Student: The target is the helix-turn-helix domain of a cAMP family transcriptional regulator from Synechococcaceae: MNEWTLQLLRIRHLGQAEQRLHALLSLLVSRLGKRYGEWCSLPFRLTHERIGELIGSTRVTSTRLMSKLRNGEMLKTAPGEAEIRLSPDLINTSPLSF

The starting binder is an antibody Fv: VH: QVQLQHSGGGLEQPGGSLRISCAASGFLDYMFGGSWVRQAPGKGLQWVSTISHKGDSTHYADSVRGRFTVSRDTSKNMVYLQMNSLRVEDTALYYCVKGARYRFFWGQGTLVTVSS VL: DIQMTQSPATLSVSPGETVTLSCRASQSVGGDVAWYRHKAGQAPMILVSGGSNRASGAPARFSGSGYGTEFTLTITSLQSEDFAVYYCLQYNTGPLTFGQGTKVEVK

Predicted complex (target, then binder):
Amino acid sequence: MNEWTLQLLRIRHLGQAEQRLHALLSLLVSRLGKRYGEWCSLPFRLTHERIGELIGSTRVTSTRLMSKLRNGEMLKTAPGEAEIRLSPDLINTSPLSF
Amino acid sequence: QVQLQHSGGGLEQPGGSLRISCAASGFLDYMFGGSWVRQAPGKGLQWVSTISHKGDSTHYADSVRGRFTVSRDTSKNMVYLQMNSLRVEDTALYYCVKGARYRFFWGQGTLVTVSS
Amino acid sequence: DIQMTQSPATLSVSPGETVTLSCRASQSVGGDVAWYRHKAGQAPMILVSGGSNRASGAPARFSGSGYGTEFTLTITSLQSEDFAVYYCLQYNTGPLTFGQGTKVEVK
Repeated sequence: MNEWTLQLLRIRHLGQAEQRLHALLSLLVSRLGKRYGEWCSLPFRLTHERIGELIGSTRVTSTRLMSKLRNGEMLKTAPGEAEIRLSPDLINTSPLSF
Repeated sequence: QVQLQHSGGGLEQPGGSLRISCAASGFLDYMFGGSWVRQAPGKGLQWVSTISHKGDSTHYADSVRGRFTVSRDTSKNMVYLQMNSLRVEDTALYYCVKGARYRFFWGQGTLVTVSS
Repeated sequence: DIQMTQSPATLSVSPGETVTLSCRASQSVGGDVAWYRHKAGQAPMILVSGGSNRASGAPARFSGSGYGTEFTLTITSLQSEDFAVYYCLQYNTGPLTFGQGTKVEVK
């Protein structure tokens, strides 16, 4: 079993969809993110339907959760595109979290 | 800017107890631990206590160690500061702070007054 | 504990002026310095994080600079709401430590 499959299985076993989404985005940013200032991009587009498939949830649930992240300033969306920018803070490296 | 929500506070006598709390939107509460910071009248800001994101470590300023307890309740998305054995010098406006390297969120503060 | 020393303690200036506030750490904190404006009875408003990253919602007239031990906040074209106390803080190493503040007051 490769490392990606193991991590995705761990994510699917988290109890709440919010936890699963956070863990997924943290994994993607840490492994594949490219840093541009205070934001990161991913090397691929990530639709809300695809997110739902990866975390074992619906597209509707994924849309709601992504909106919560946007309102919390953890992501932003380029106008007219599905391309998203993600905060490096998703990896939980906060010094305020002693 | 997103703002954290405080509750609790008020007037108490020396030796008394109060609990103050802090809440945020789901991801902000889940993603970050929390710090308590206070400002006494005419003074600057002072760090009081911090609880880690996972809730597995806590830290206290020397002036409050043994009297204050920071905790979090993951089922209620809350961070608490239990303040026991209150002293007059604990009188301050108490802020909850959550954040990381790039994003910081503060509450409006809650006033704790300790006087006889 | 890392000491944060702000200078000057007080600035008396007129609206429309440009000011620079300083903050010095007792040891390197990398870029882990934040600046915020605090007016009595209001929540602190974060202006800059990471030494130089303007916070979301902070007016464009605020800019931060610095790395290591020396940090500055520059406010161009002061507005009436900018007459307040400004604090720096470091968050590189626990505990969080704050400068004593710089009061910016109207001349």

Numbering runs sequentially along each chain. How does the binder sit?

Tutor: Mostly through its heavy chain. CDR-H1 lies against target helices around Glu18, His22 and Leu69, and reaches loop residue Met74. CDR-H3 meets the target's acidic Glu38, Glu73 and Asp89. Every structure, gain, loss and tie here is a computed estimate, with nothing measured. Each step is compared with the parent, the best design so far.

Student: The first step changes heavy phenylalanine 27 to histidine, heavy tyrosine 102 to leucine and light serine 56 to asparagine. On the target, Phe27 packs against Glu18, Leu65 and Leu69, Tyr102 hydrogen-bonds to Arg35 and Asp89, and Ser56 grazes Glu73. Enhancing, neutral or detrimental?

Tutor: Strongly detrimental, by prediction. No reliable pose emerges. Lost aromatic packing may matter, but the three edits cannot be separated.

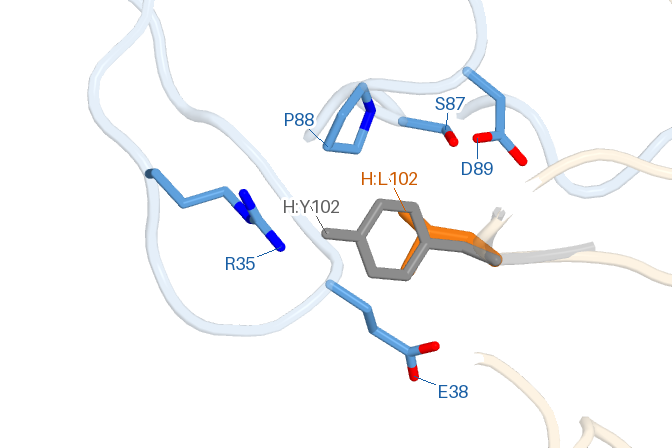
Heavy tyrosine 102 to leucine, overlaid on the parent's pose near target Arg35, Glu38 and Asp89, with the old side chain gray, the new orange and the target blue. These views use one predicted model apiece and draw its polar contacts as dashes; some don't hold up in repeat predictions, and the text doesn't count them.

Student: Next come heavy methionine 31 to glutamate, serine 52 to isoleucine and histidine 59 to methionine. Met31 rests on target His22, Met74 and Leu90, Ser52 has no steady partner, and His59 touches target Phe98. An upgrade?

Tutor: No, a predicted downgrade, with an uncertain pose. Putting a charge into Met31's largely hydrophobic niche is one plausible cost.

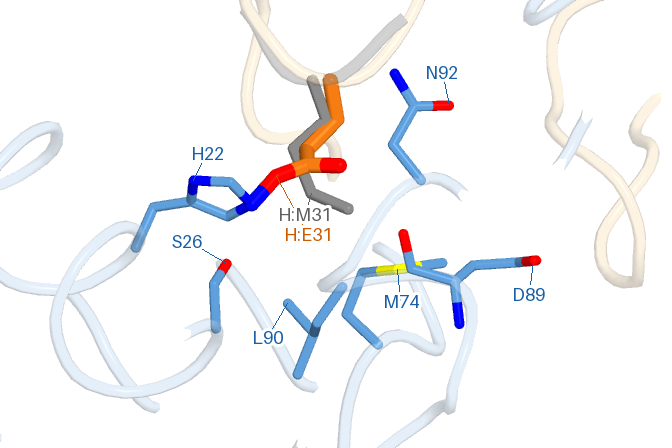
Heavy methionine 31 to glutamate, near target His22, Met74 and Leu90.

Student: Take heavy arginine 103 to lysine, heavy phenylalanine 105 to glutamine and light leucine 96 to phenylalanine. Arg103 forms salt bridges with target Glu38 and Glu73, Phe105 leans on that Glu73, and light Leu96 meets the target's own Leu96. Is binding impaired?

Tutor: Yes, predicted binding is impaired, and the pose is unresolved. Lysine keeps the charge, so preserving that alone does not protect this combination.

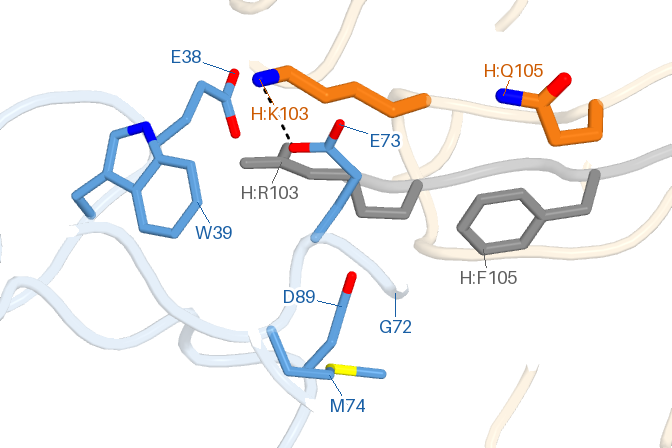
Heavy arginine 103 to lysine and phenylalanine 105 to glutamine, near target Glu38, Glu73 and Asp89.

Student: Heavy Thr50 touches target Phe98. With threonine 50 to isoleucine, should the binder do worse?

Tutor: No, it should bind about like the parent, which stays. Ile50 has no steady target contact, so the touch on Phe98 seems dispensable.

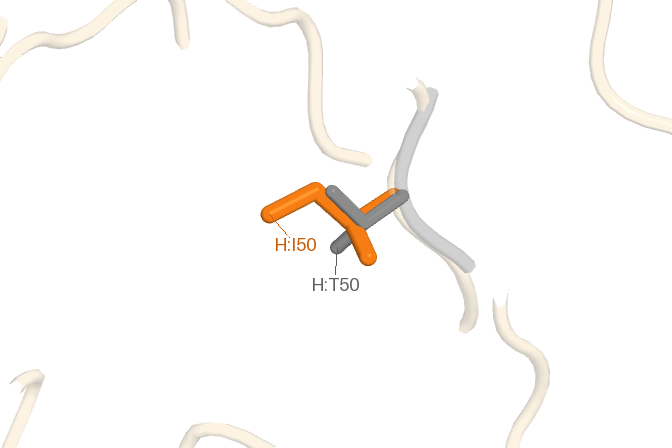
Heavy threonine 50 to isoleucine, with the old binder overlaid on the new pose and no target residue close enough to draw.

Student: Now heavy phenylalanine 27 to leucine, tyrosine 30 to phenylalanine and arginine 103 to asparagine. Phe27 and Arg103 have the contacts already described, and Tyr30 lies on target Gln19 and His22. Does it attach better?

Tutor: No, it is expected to attach far less well, and has no trustworthy pose. Asparagine cannot make those salt bridges, though any of the edits could contribute.

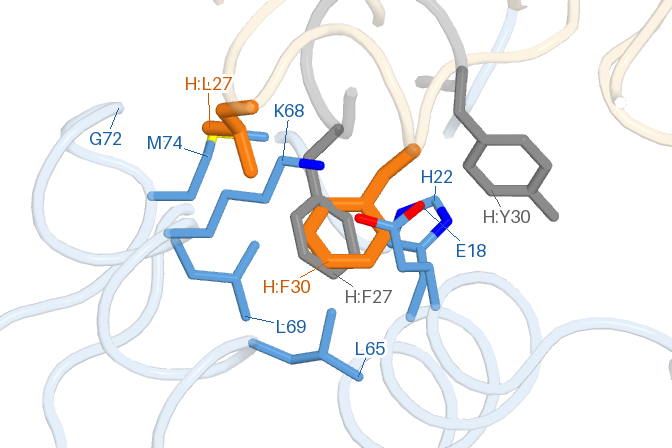
Heavy tyrosine 30 to phenylalanine and phenylalanine 27 to leucine, near target Glu18, His22 and Leu69.

Student: How would you classify heavy serine 52 to glycine, where the serine has no steady partner?

Tutor: Neutral in the prediction, so it is not kept. Glycine finds no partner either. Heavy Arg103 loses its salt bridge to target Glu73, apparently at little net cost.

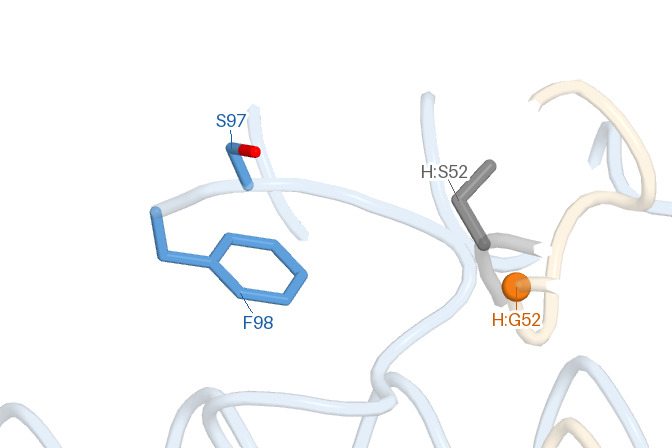
Heavy serine 52 to glycine, near target Ser97 and Phe98.

Student: Consider heavy glycine 26 to lysine, leucine 28 to threonine and tyrosine 102 to glutamine. Gly26 brushes target Glu18, Leu28 brushes Gly72, and Tyr102 packs on Arg35, Glu38, Pro88 and Asp89. Is that an upgrade?

Tutor: No, a large predicted downgrade. Without a dependable pose, I can only suggest altered CDR-H1 shape or lost packing at heavy 102.

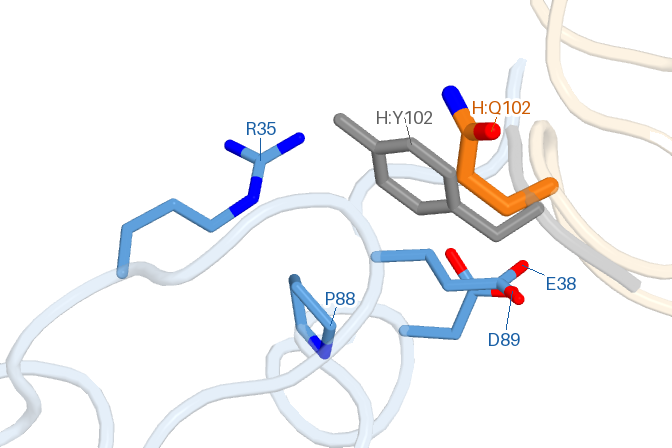
Heavy tyrosine 102 to glutamine, overlaid on the parent's pose near target Arg35, Glu38, Pro88 and Asp89.

Student: Heavy Gly33 only just reaches target Ser97. Does glycine 33 to histidine impair binding?

Tutor: Not at all; predicted binding is greatly enhanced, and this becomes the parent. His33 merely grazes target Thr93, but the pose shifts. Heavy Gly26 gains a backbone hydrogen bond to target Asn71, heavy Phe32 packs on target Gly72, and heavy His53 hydrogen-bonds to Thr93. Heavy Arg103 gives up some contacts. The benefit looks indirect: replacing a flexible glycine may reseat the loop.

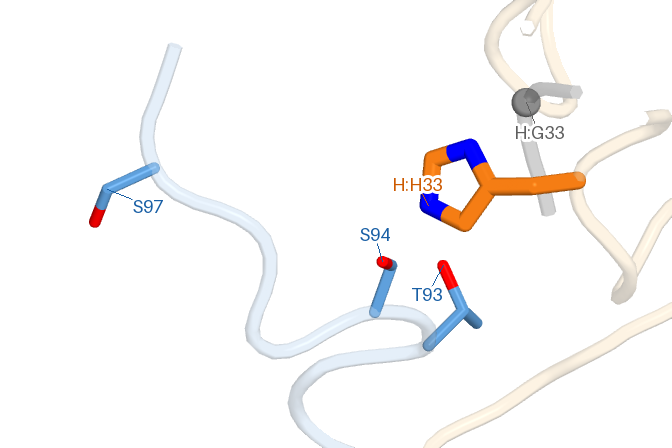
Heavy glycine 33 to histidine, near target Thr93, Ser94 and Ser97.

Student: Heavy Phe105 now covers target Gly72 and Glu73. Should phenylalanine 105 to asparagine bind worse?

Tutor: Yes, it should be far worse than the parent. Asn105 makes no steady contact, and heavy His53 loses its hydrogen bond to target Thr93. Glycine leaves backbone exposed, which a broad ring probably covers better than a short amide can.

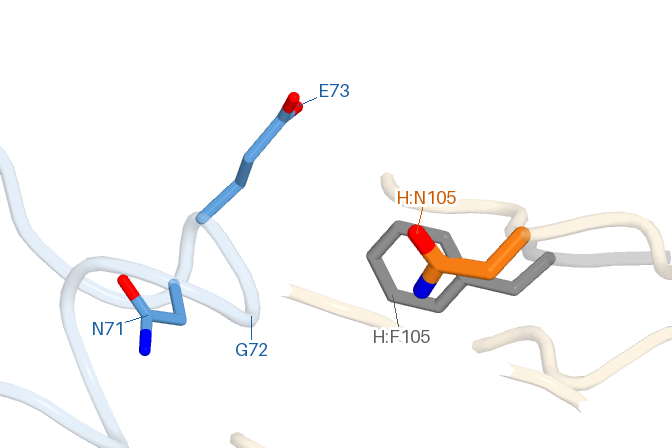
Heavy phenylalanine 105 to asparagine, near target Asn71, Gly72 and Glu73.

Student: In this parent, heavy Phe27 only skims target Lys68 and Gly72. After phenylalanine 27 to glutamate, does the binder attach better?

Tutor: No, far less well in the model, with no convincing pose. Such faint contacts don't explain that. The ring may support CDR-H1 itself, which would also fit the losing combinations with histidine or leucine here.

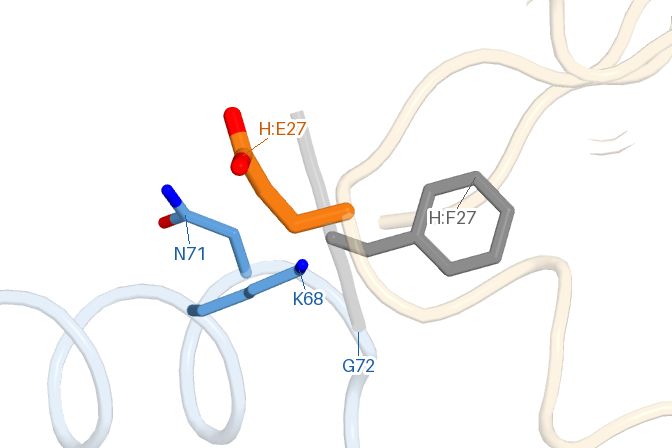
Heavy phenylalanine 27 to glutamate, near target Lys68, Asn71 and Gly72.

Student: Next are heavy histidine 33 to aspartate, tyrosine 102 to arginine and arginine 103 to histidine. On the target, His33 grazes Thr93, Tyr102 bonds to Arg35 and Asp89, and Arg103 pairs with Glu38 and Glu73. Enhancing, neutral or detrimental?

Tutor: Predicted to be strongly detrimental, with no settled pose. Replacing His33 may undo the earlier reseating, but this step cannot isolate that.

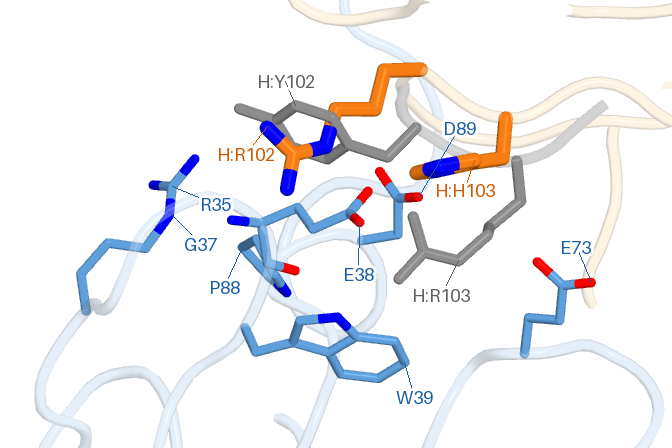
Heavy arginine 103 to histidine and tyrosine 102 to arginine, overlaid on the parent's pose near target Glu38, Glu73 and Asp89.

Student: What about heavy histidine 53 to asparagine, arginine 101 to glycine and arginine 103 to histidine? His53 bonds to target Thr93, Arg101 meets Asp89 and Pro95, and Arg103 holds the two glutamates. An upgrade?

Tutor: No, a steep predicted downgrade, and the pose is again doubtful. Removing two arginines together may leave too little positive charge facing the acidic patch.

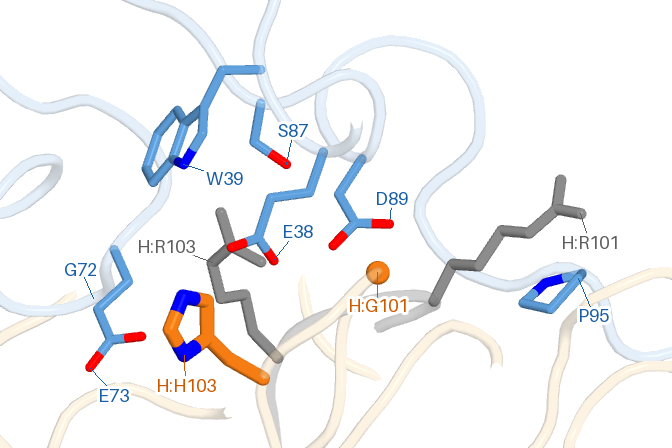
Heavy arginine 103 to histidine and arginine 101 to glycine, overlaid on the parent's pose near target Glu38, Glu73 and Asp89.

Student: Heavy Phe32 sits on target Gly72 and Met74. Is binding impaired by phenylalanine 32 to tryptophan?

Tutor: Yes, the model has it impaired. Trp32 keeps Met74 but loses Gly72. Some contacts appear elsewhere, while heavy His53 and Tyr102 lose hydrogen bonds to target Thr93 and Arg35. The larger ring probably nudges the interface out of register.

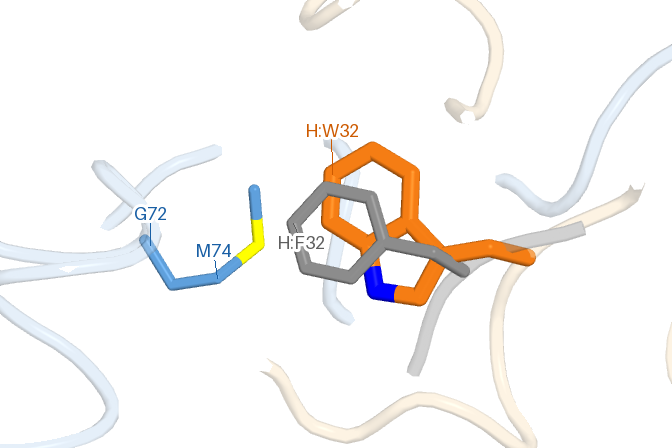
Heavy phenylalanine 32 to tryptophan, near target Gly72 and Met74.

Student: Take heavy tyrosine 30 to phenylalanine, alanine 100 to leucine and tyrosine 102 to arginine. On the target, Tyr30 touches Gln19 and His22, Ala100 touches Asp89, and Tyr102 spans Arg35, Glu38, Pro88 and Asp89. Should this bind worse?

Tutor: No, it should bind better, and all three edits enter the parent. Phe30 packs on target Glu18 and His22, Leu100 reaches Met74 and Thr93, and Arg102 forms a salt bridge with Glu38. Added hydrophobic packing and charge pairing plausibly help, though no edit earns sole credit. Phe30 and Arg102 both appeared in losing combinations, so context matters.

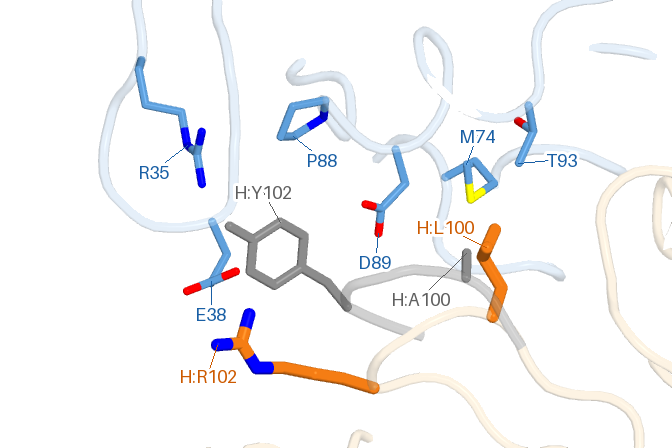
Heavy tyrosine 102 to arginine and alanine 100 to leucine, near target Glu38, Met74, Asp89 and Thr93.

Student: Heavy Phe105 still covers target Gly72 and Glu73. Does phenylalanine 105 to tyrosine make it attach better?

Tutor: No, it is predicted to attach less well. Tyr105 hydrogen-bonds to the Gly72 backbone but loses the packing. As with asparagine, polarity seems a poor exchange for a snug nonpolar ring.

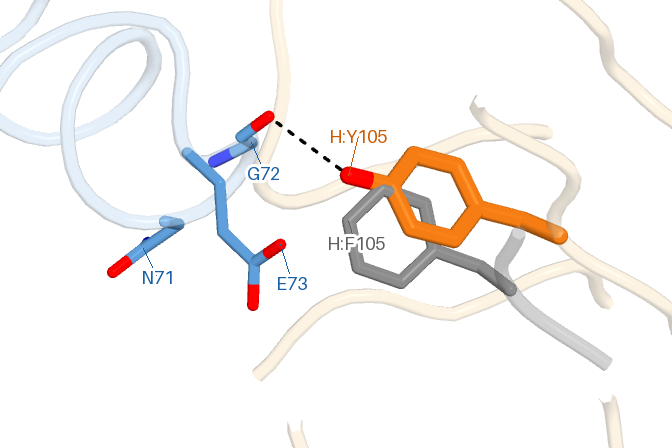
Heavy phenylalanine 105 to tyrosine, near target Asn71, Gly72 and Glu73.

Student: Heavy Arg103 now packs on target Glu73 and Met74, hydrogen-bonds to Ser87 and the Glu73 backbone, and forms a salt bridge with Asp89. How would you classify arginine 103 to histidine alone?

Tutor: Enhancing, by prediction, so it is kept. His103 hydrogen-bonds to target Glu73 and Asp89 and packs against both and Met74. Heavy Met31 gains a backbone bond to target Thr93, and light Asn53 packs on target Glu38. With heavy Arg101 and Arg102 supplying charge, a compact polar ring may fit better. The losing histidine combinations each lacked one of those arginines and carried other edits.

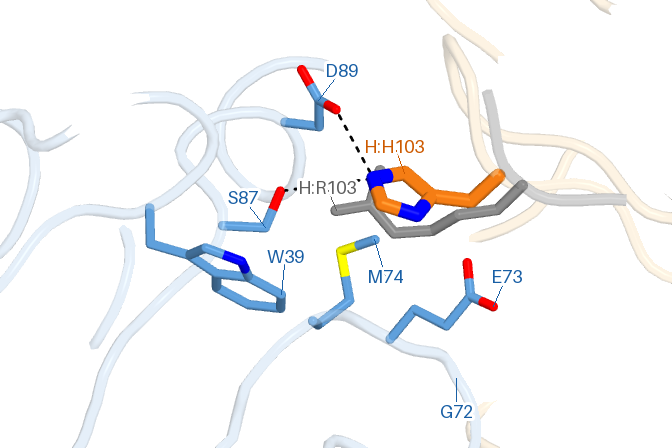
Heavy arginine 103 to histidine, near target Glu73, Met74, Ser87 and Asp89.

Student: Which design is best overall?

Tutor: This one, with heavy Phe30, His33, Leu100, Arg102 and His103. It is predicted to bind far better than the start, with a confidently modelled interface.

Its sequence is: VH: QVQLQHSGGGLEQPGGSLRISCAASGFLDFMFHGSWVRQAPGKGLQWVSTISHKGDSTHYADSVRGRFTVSRDTSKNMVYLQMNSLRVEDTALYYCVKGLRRHFFWGQGTLVTVSS VL: DIQMTQSPATLSVSPGETVTLSCRASQSVGGDVAWYRHKAGQAPMILVSGGSNRASGAPARFSGSGYGTEFTLTITSLQSEDFAVYYCLQYNTGPLTFGQGTKVEVK

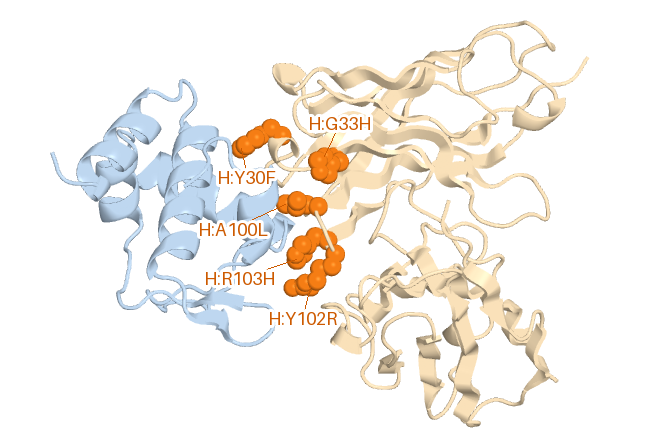
The final complex, with the target pale blue, the binder pale orange and the changed side chains as orange spheres.

Student: So what does this target want?

Tutor: The predictions favor hydrophobic side chains at heavy 28, 30, 31 and 100, covering the target surface from Glu18 and His22 through Leu69 and Met74 to Thr93. They favor phenylalanine at heavy 32 and 105 against target Gly72. For the acidic Glu38, Glu73 and Asp89, they favor arginines at heavy 101 and 102 beside a hydrogen-bonding histidine at 103. Heavy His33 and Phe27 appear to matter through loop shape, despite little direct contact.

They argue against glutamate at heavy 27, tryptophan at 32, and asparagine or tyrosine at 105. Less certainly, they discourage burying charge at heavy 31 or stripping positive charge from CDR-H3.